Mutating a minibinder against a Vampirovibrio ASCH domain-containing protein

A helical leucine of the target, met by side chains from across the binder's strands, is the most distinctive residue of this site. The target is an ASCH domain-containing protein from Vampirovibrio, possibly a single domain of it, and the binder is a 93-residue minibinder. Every structure and binding effect described here is predicted by computation, and none is measured in a laboratory.

Target sequence: MAKAINWPQVYRNEVLGEDEQGIHAAFRLGSLYYEHQFWVAGEVVDIRVNHLKVRRGEVVGDLKLCKVGELTAEDFAKHKSDINSVADAITFLSNTYAQPVDTDTVITVVYYKNHPLIAEEIEQADAPNDPHMVS

Starting binder: MDEEFKELLRKLVKYAKTHGLLLEDSDGQPIYIDKNLNLYKVKNGKTVKVAKFKSEQEAVEYLFQTYKNKLDDETIKRLIESLKEYVEYLEKQ

Structure prediction before any mutation:
């Protein structure tokens, strides 16, 4: 596994439609990513949708370790468009990881920017749906 | 494809015994294997030891079954390519 940030299939069009200027955030359950510094500022990472690499990205700044209740409006603005509040984050994380989540649940936030799409990635974006998709 | 996948997992487990290794399971949840082959997962936002592998072979079999039981062959092909890149990255460190 190259270091990657993976998104569920529902976010495919949003992932591919994002420009290179914005900073994006992913919320990950627990402290393991933070404790082991899994993502390091400046590293190039895969941006994947349902485990398929669809573009390249770059980790921006340090990982943030916090409680779900400490997420800010800026964090929500950087997340994919369906998370706008602590309540939304609780619902998203509970469903994604099939675990109880509340305002005191510890998470790791990774920030990244997209690299420009290249011709291969653009061609992939125009391809028919992959019939072997798992979710 | 199964033997190729297991060979990559063997390399990852050997790396874990020397340095520790963070991976993601088939559901995208973080798992950590330390130098003593202890397995950690996140439960209720907390890191919890859930097993200790008796051997490298046991750890490899656990990882293989974790992915194989939940992912179709096409997704495993994507994972194999990804793991090759990760092993190359780790070997440069």
């Amino acid at each position: 596994m190259a270091k990657a940030i993976n998104w569920p299939q529902v976010y495919r069009n949003e992932v591919l439609g994002e420009d290179e200027q914005g900073i994006h955030a992913a919320f990950r359950l627990g402290s393991l990513y933070y404790e082991h510094q899994f993502w390091v500022a400046g590293e190039v990472v895969d941006i994947r949708v349902n485990h398929l690499k669809v573009r390249r990205g770059e980790v921006v700044g340090d990982l943030k370790l916090c409680k779900v209740g400490e997420l800010t409006a800026e964090d929500f603005a950087k997340h994919k468009s369906d998370i706008n509040s602590v309540a939304d984050a609780i619902t998203f994380l509970s469903n994604t990881y099939a675990q109880p989540v509340d305002t005191d649940t510890v998470i790791t936030v990774v920030y990244y920017k997209n690299h420009p799409l290249i011709a291969e990635e653009i061609e992939q974006a125009d391809a028919p749906n992959d019939p072997h998709m798992v979710s | 494809m199964d033997e190729e996948f297991k060979e990559l997992l063997r390399k990852l487990v050997k790396y874990a015994k020397t340095h520790g290794l963070l991976l993601e399971d088939s559901d995208g949840q973080p798992i950590y294997i330390d130098k003593n082959l202890n397995l950690y997962k996140v439960k209720n936002g907390k890191t919890v030891k859930v097993a200790k592998f008796k051997s490298e072979q046991e750890a490899v079999e656990y990882l293989f079954q974790t992915y194989k039981n939940k992912l179709d062959d096409e997704t495993i092909k994507r994972l194999i390519e990804s793991l090759k890149e990760y092993v190359e990255y780790l070997e440069k460190q």

In the starting model, the binder's strands cover target Leu32 and its neighbors Tyr33, His36 and Phe38. The binder's third helix runs from target His51 and Leu52 toward the target's N-terminus. Each variant is made from the best design so far, called the parent sequence, and is compared with it.

1. Glu24Leu changes a residue in the binder's first strand that lies against target Met1 and Tyr33 and hydrogen bonds to the latter. The mutation is predicted to be strongly deleterious. Leu24 touches target Asn6 instead, and some contacts along the third helix are lost. Leucine's side chain cannot accept a hydrogen bond from tyrosine, which probably contributes to the penalty.

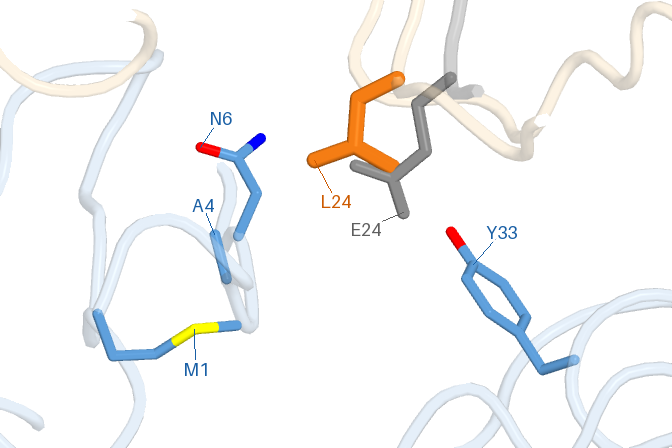
Glu24Leu with target Met1, Ala4, Asn6 and Tyr33; the old side chain is gray, the new one orange and the target residues blue. Here and below, any dashes link polar atoms that lie close in one sampled model; the text follows the consensus of the predictions, so the two can differ.

2. Lys43Arg, in the third strand, replaces a side chain that only grazes target Gln99. This exchange is predicted to be neutral, and the parent sequence stays. Arginine keeps both the positive charge and the marginal contact, so the target presumably meets much the same surface.

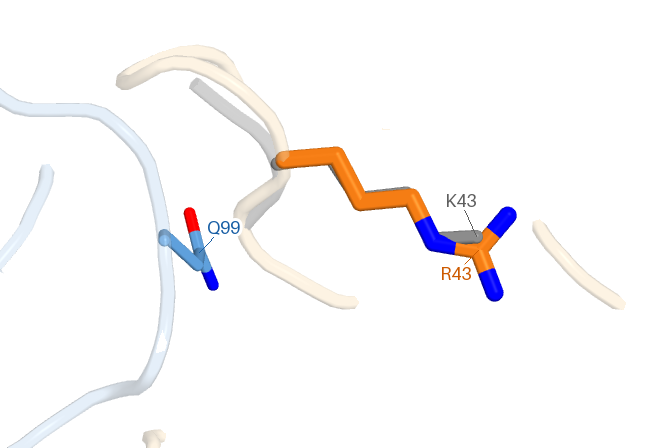
Lys43Arg beside target Gln99.

3. Glu24Ala, Tyr32Gln and Arg78Tyr come together. Binder Glu24 bonds to target Tyr33, and binder Tyr32, in the second strand, rests on target Leu32 and His36. From the third helix, Arg78 hydrogen bonds to the backbone of target Asn50, touches Leu52 and forms a salt bridge with Asp130. The variant ranks far lower, and the model cannot place it reliably on the target. Disturbing the strands and helix at once may be too much, though no single mutation can be blamed.

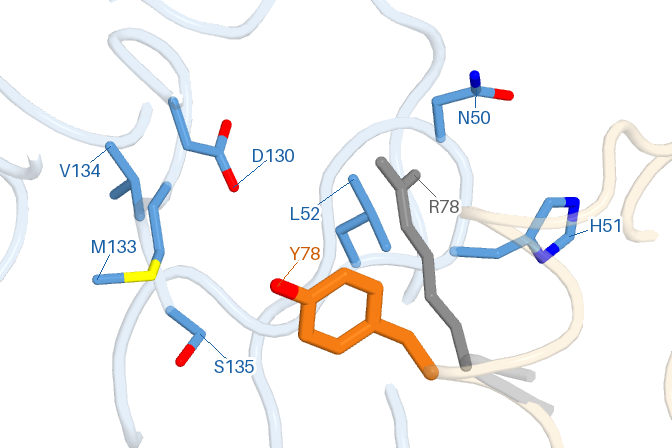
Arg78Tyr with target residues including Asn50, His51, Leu52 and Asp130.

4. Asp72Phe alters a loop residue that brushes target His132, Met133 and Val134, while Tyr89Arg replaces a third-helix residue that leans on target Lys3 and hydrogen bonds to Glu43. The pair is computed to be unfavorable. Phe72 finds no lasting partner, and Arg89 forms a salt bridge with Glu43 but sits near the positive Lys3. Repulsion and lost aromatic packing may outweigh the new bridge, although the two mutations are not tested apart.

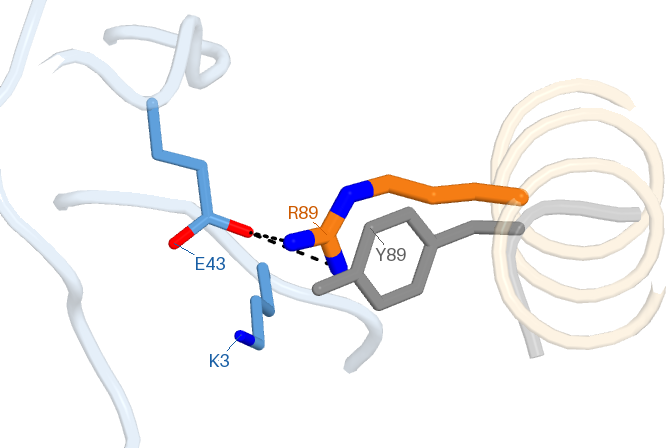
Tyr89Arg with target Lys3 and Glu43.

5. Arg78Thr shortens the binder side chain that reaches target Asn50, Leu52 and Asp130. The variant ranks about level with the parent sequence and is not carried forward. Thr78 keeps only the Leu52 contact, suggesting that arginine's polar interactions add little in this background. Such bonds often gain little overall because they compete with water.

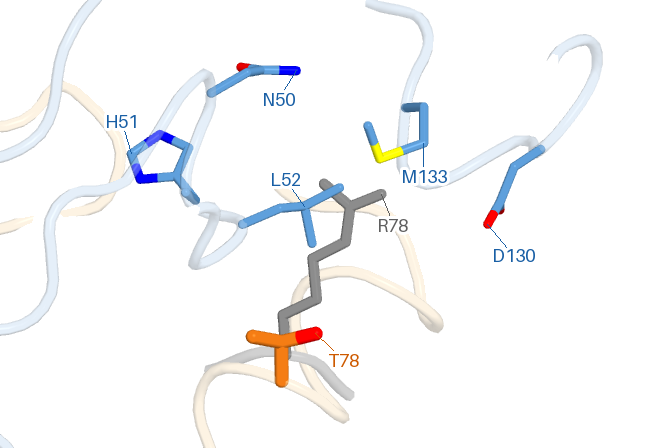
Arg78Thr with target Asn50, His51, Leu52, Asp130 and Met133.

6. Asn36Lys changes a loop residue with no persistent target contact, and Leu83His changes a third-helix residue that touches target Met1. Together they are predicted to be beneficial, and this variant becomes the parent sequence. Neither new side chain holds a steady contact. Elsewhere, binder Leu22, Leu79 and Tyr89 gain contacts with target His36, His51 and Ala2, respectively, while binder Tyr86 leaves Met1. The benefit may be an indirect settling of the interface, and it cannot be assigned to either mutation.

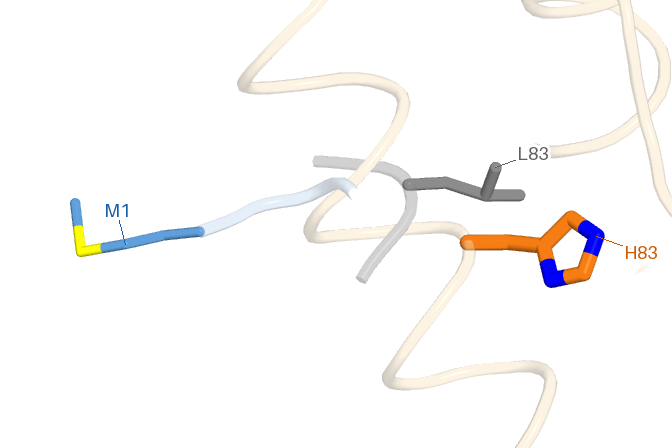
Leu83His near target Met1.

7. Tyr32Leu replaces the binder ring lying on target Leu32 and His36, and Glu74Trp enlarges a third-helix residue that has no regular partner. The combination is predicted to destabilize the complex greatly. The new leucine keeps tyrosine's partners and Trp74 meets target Pro131 and His132, but the binder shifts. It gains some contacts while its Pro30 leaves target Leu32 and its Leu22 leaves target His36. Either mutation could be drawing the strands away from a better fit.

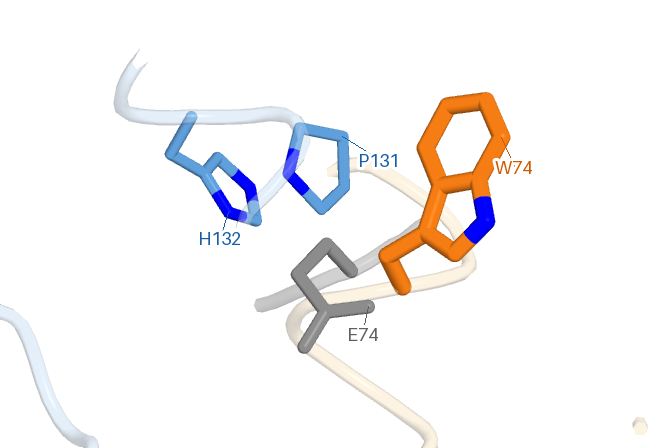
Glu74Trp with target Pro131 and His132, with the old binder laid onto the new pose.

8. Val42Arg is paired with Ser82Trp. In the third strand, Val42 sits against target Leu29, Gly30 and Leu32 and makes a backbone hydrogen bond to Gln99; in the third helix, Ser82 now only skims target Arg48. This variant ranks far worse. No dependable binding arrangement emerges. A charge in a nonpolar patch, a bulky ring in limited space, or both could account for that.

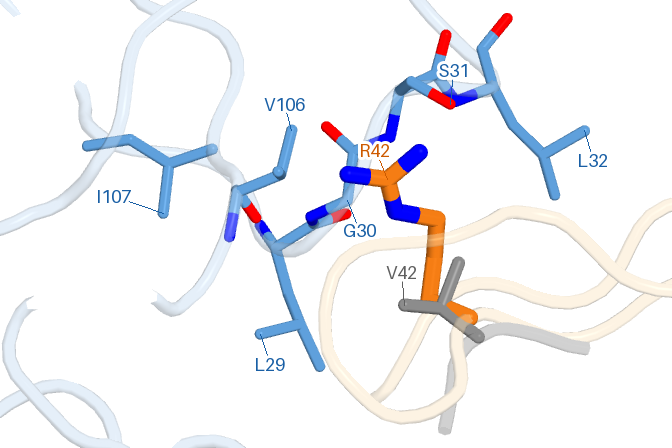
Val42Arg laid onto the earlier design's pose, with target Leu29, Gly30, Ser31, Leu32, Val106 and Ile107.

9. Leu22Val trims a first-strand residue nestled among target Leu32, Tyr33, His36 and Phe38. It is computed to be highly unfavorable. Val22 still touches the three rings but misses Leu32, and binder Tyr89 loses its contacts with target Ala2 and Lys3. Hydrophobic character alone seems insufficient here: the side chain probably needs leucine's reach as well.

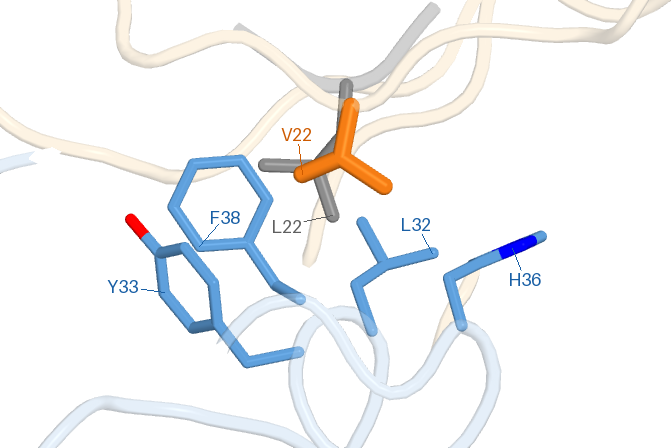
Leu22Val among target Leu32, Tyr33, His36 and Phe38.

10. Arg78Leu replaces a binder residue that, in the current parent sequence, bonds to the backbone of target Asn50 and lies along His51 and Leu52. The variant ranks lower. Leu78 retains only Leu52. Threonine keeps just that contact without a penalty in variant 5, but arginine does not rest on His51 in that earlier background, so it may now have more to lose.

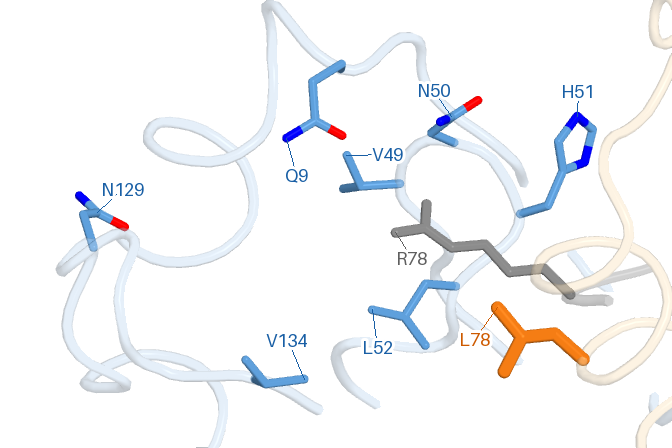
Arg78Leu with target residues including Val49, Asn50, His51 and Leu52.

11. Gln29Val, Asn44Gly and Glu85Asp are combined. Second-strand Gln29 rests on target Tyr97 and hydrogen bonds to its backbone and to Gln99. Loop residue Asn44 makes a backbone hydrogen bond to target Gln99, and Glu85, in the third helix, lies near the similarly charged target Asp46. The set is predicted to stabilize the complex, and all three mutations join the parent sequence. Val29 stays on Tyr97 without the hydrogen bonds, Gly44 keeps the backbone bond, and Asp85 remains near Asp46, while binder Thr75 leaves target His51. The contacts do not explain the gain. Valine's preference for strands or glycine's flexibility in a loop might help, but neither is isolated.

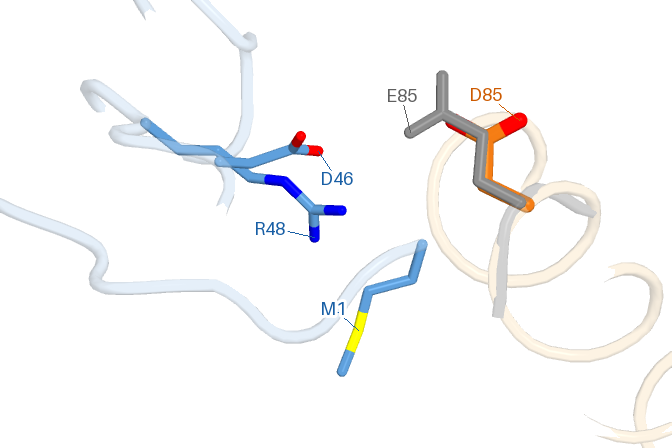
Glu85Asp with target Met1, Asp46 and Arg48.

12. Asp85Asn removes the binder's negative charge next to target Asp46. The predicted effect is neutral, so Asp85 stays. Asn85 makes only glancing contact with target Ala2 and Asp46, and binder Glu74 picks up target Pro131. The neighboring like charges apparently cost little, perhaps because water screens them.

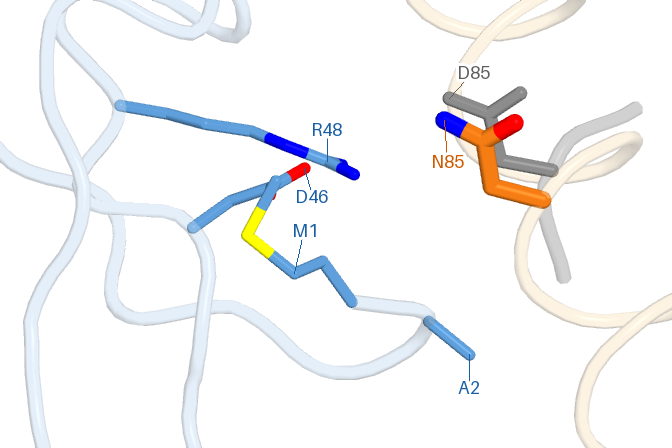
Asp85Asn with target Met1, Ala2, Asp46 and Arg48.

13. Leu22Asn, Gly45Met and Tyr86His alter a strand, a loop and the third helix. Binder Leu22 contacts target Leu32, Tyr33 and Phe38; Gly45 lightly meets target Leu29 to Ser31, Gln99, Thr105 and Val106; and Tyr86 grazes target Ala2 and Phe38. The variant is predicted to be severely deleterious, and its position on the target is uncertain. A polar residue at position 22 is a plausible cause, given variant 9, but crowding by Met45 or the change at position 86 could also matter.

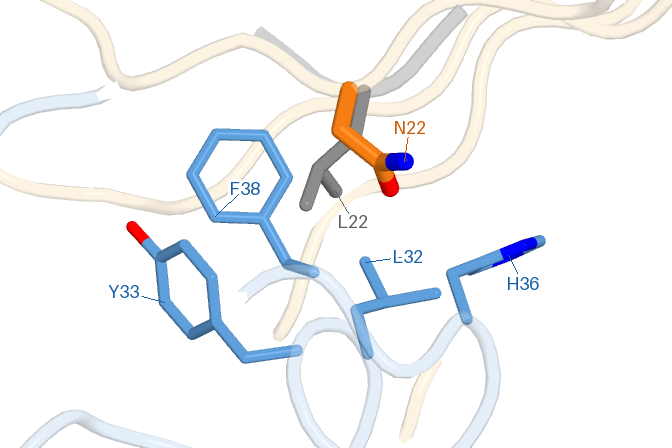
Leu22Asn laid onto the earlier design's pose, with target Leu32, Tyr33, His36 and Phe38.

14. Glu24Leu is now made in the current parent sequence, where the glutamate both touches and hydrogen bonds to target Tyr33. Once more it ranks far lower. This time Leu24 stays against Tyr33, but without the hydrogen bond. That strengthens the inference that the polar interaction matters and that nonpolar contact cannot replace it.

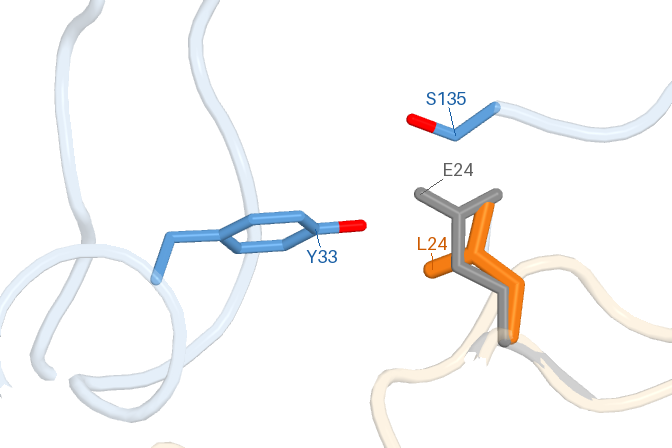
Glu24Leu with target Tyr33 and Ser135.

15. Tyr32Arg exchanges the binder's aromatic contact with target Leu32 and His36 for a flexible, charged side chain. The mutation is computed to be very unfavorable. The model settles on no trustworthy placement, so new contacts cannot be read. A broad ring probably suits this surface, a reading consistent with the glutamine and leucine variants, although those carry other mutations.

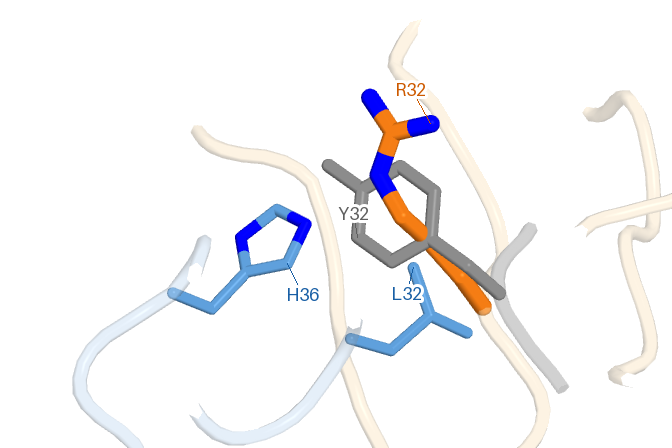
Tyr32Arg with target Leu32 and His36.

16. Arg78Lys keeps the positive charge of the binder residue that meets target Asn50, His51 and Leu52. It ranks worse than the parent sequence. Like leucine, lysine touches only Leu52. In this background, arginine's flat, hydrogen-bonding guanidinium group appears to offer something that charge alone does not.

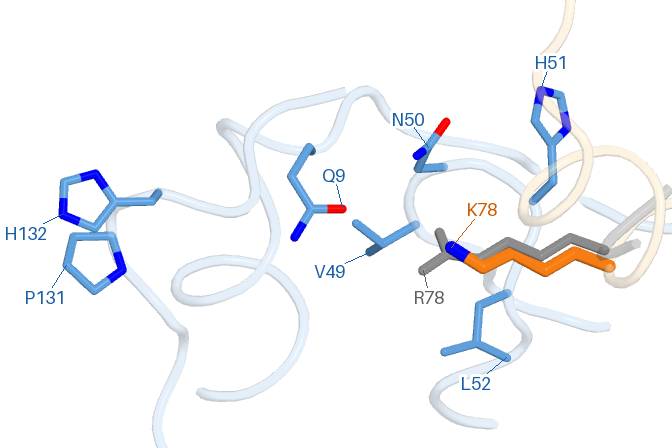
Arg78Lys with target residues including Val49, Asn50, His51 and Leu52.

17. Asp27Tyr changes a loop residue at the fringe of target Thr96 and Tyr97, and Arg78Gln changes the partner of target Asn50, His51 and Leu52. The two are predicted to destabilize the complex substantially. Tyr27 settles on target Tyr97 and Ala98, whereas Gln78 keeps only Leu52. The penalty exceeds those of the single mutations at position 78, so Tyr27 may add a cost despite its new contacts, but neither change is tested alone.

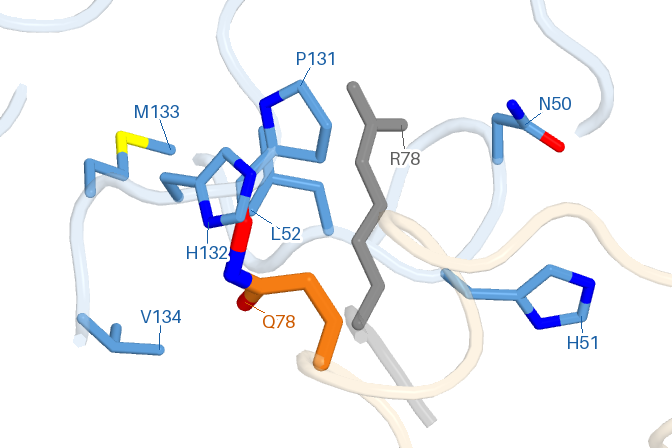
Arg78Gln with target Asn50, His51, Leu52 and Pro131 to Val134.

18. Ser82Ala removes a hydroxyl from the third helix, where the serine makes only faint contact with target Arg48. The variant ranks higher and becomes the parent sequence. Ala82 touches Arg48 just as lightly, so contacts offer no explanation. Alanine favors helices more than serine does and may steady this one.

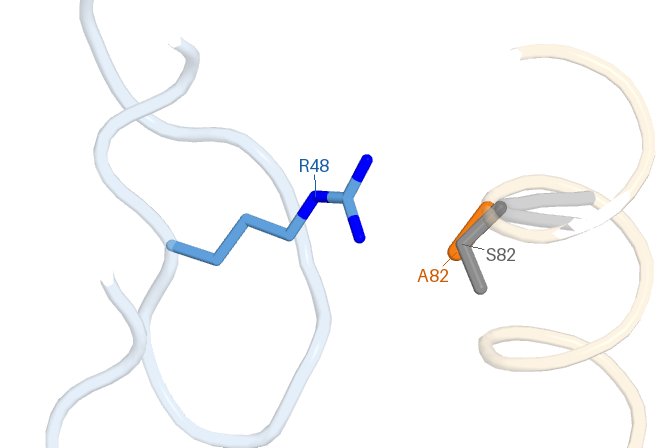
Ser82Ala beside target Arg48.

The best design overall is variant 18, which carries Gln29Val, Asn36Lys, Asn44Gly, Ser82Ala, Leu83His and Glu85Asp. It ranks far better than the starting binder, and its interface is predicted with confidence.

Final binder: MDEEFKELLRKLVKYAKTHGLLLEDSDGVPIYIDKKLNLYKVKGGKTVKVAKFKSEQEAVEYLFQTYKNKLDDETIKRLIEAHKDYVEYLEKQ

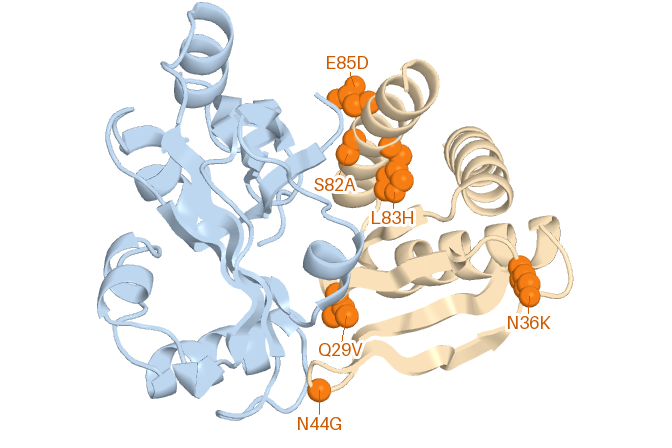
The final complex, with the target pale blue, the binder pale orange and the side chains that differ from the start as orange spheres.

The predictions favor a binder whose strands closely cover target Leu32 and the rings beside it. The clearest preferences are leucine at binder position 22 for nonpolar reach, glutamate at 24 to hydrogen bond with target Tyr33, and an aromatic tyrosine at 32. Binder Pro30, Val42 and Thr47 complete this patch, Val29 rests on target Tyr97, and the backbone at positions 42 and 44 bonds to target Gln99, though none of these is tested alone.

Along the third helix, the later designs favor arginine at position 78, against target Asn50, His51 and Leu52, and a small, helix-forming alanine at 82. Binder Tyr86 and Tyr89 cover the target's N-terminal residues, while removing the charge at position 85 makes little predicted difference. The models disfavor shortening Leu22, making position 24 nonpolar or putting arginine into the patch around target Leu32. They also give no support to adding large rings at the edges, since every variant that does so, always alongside other mutations, ranks lower.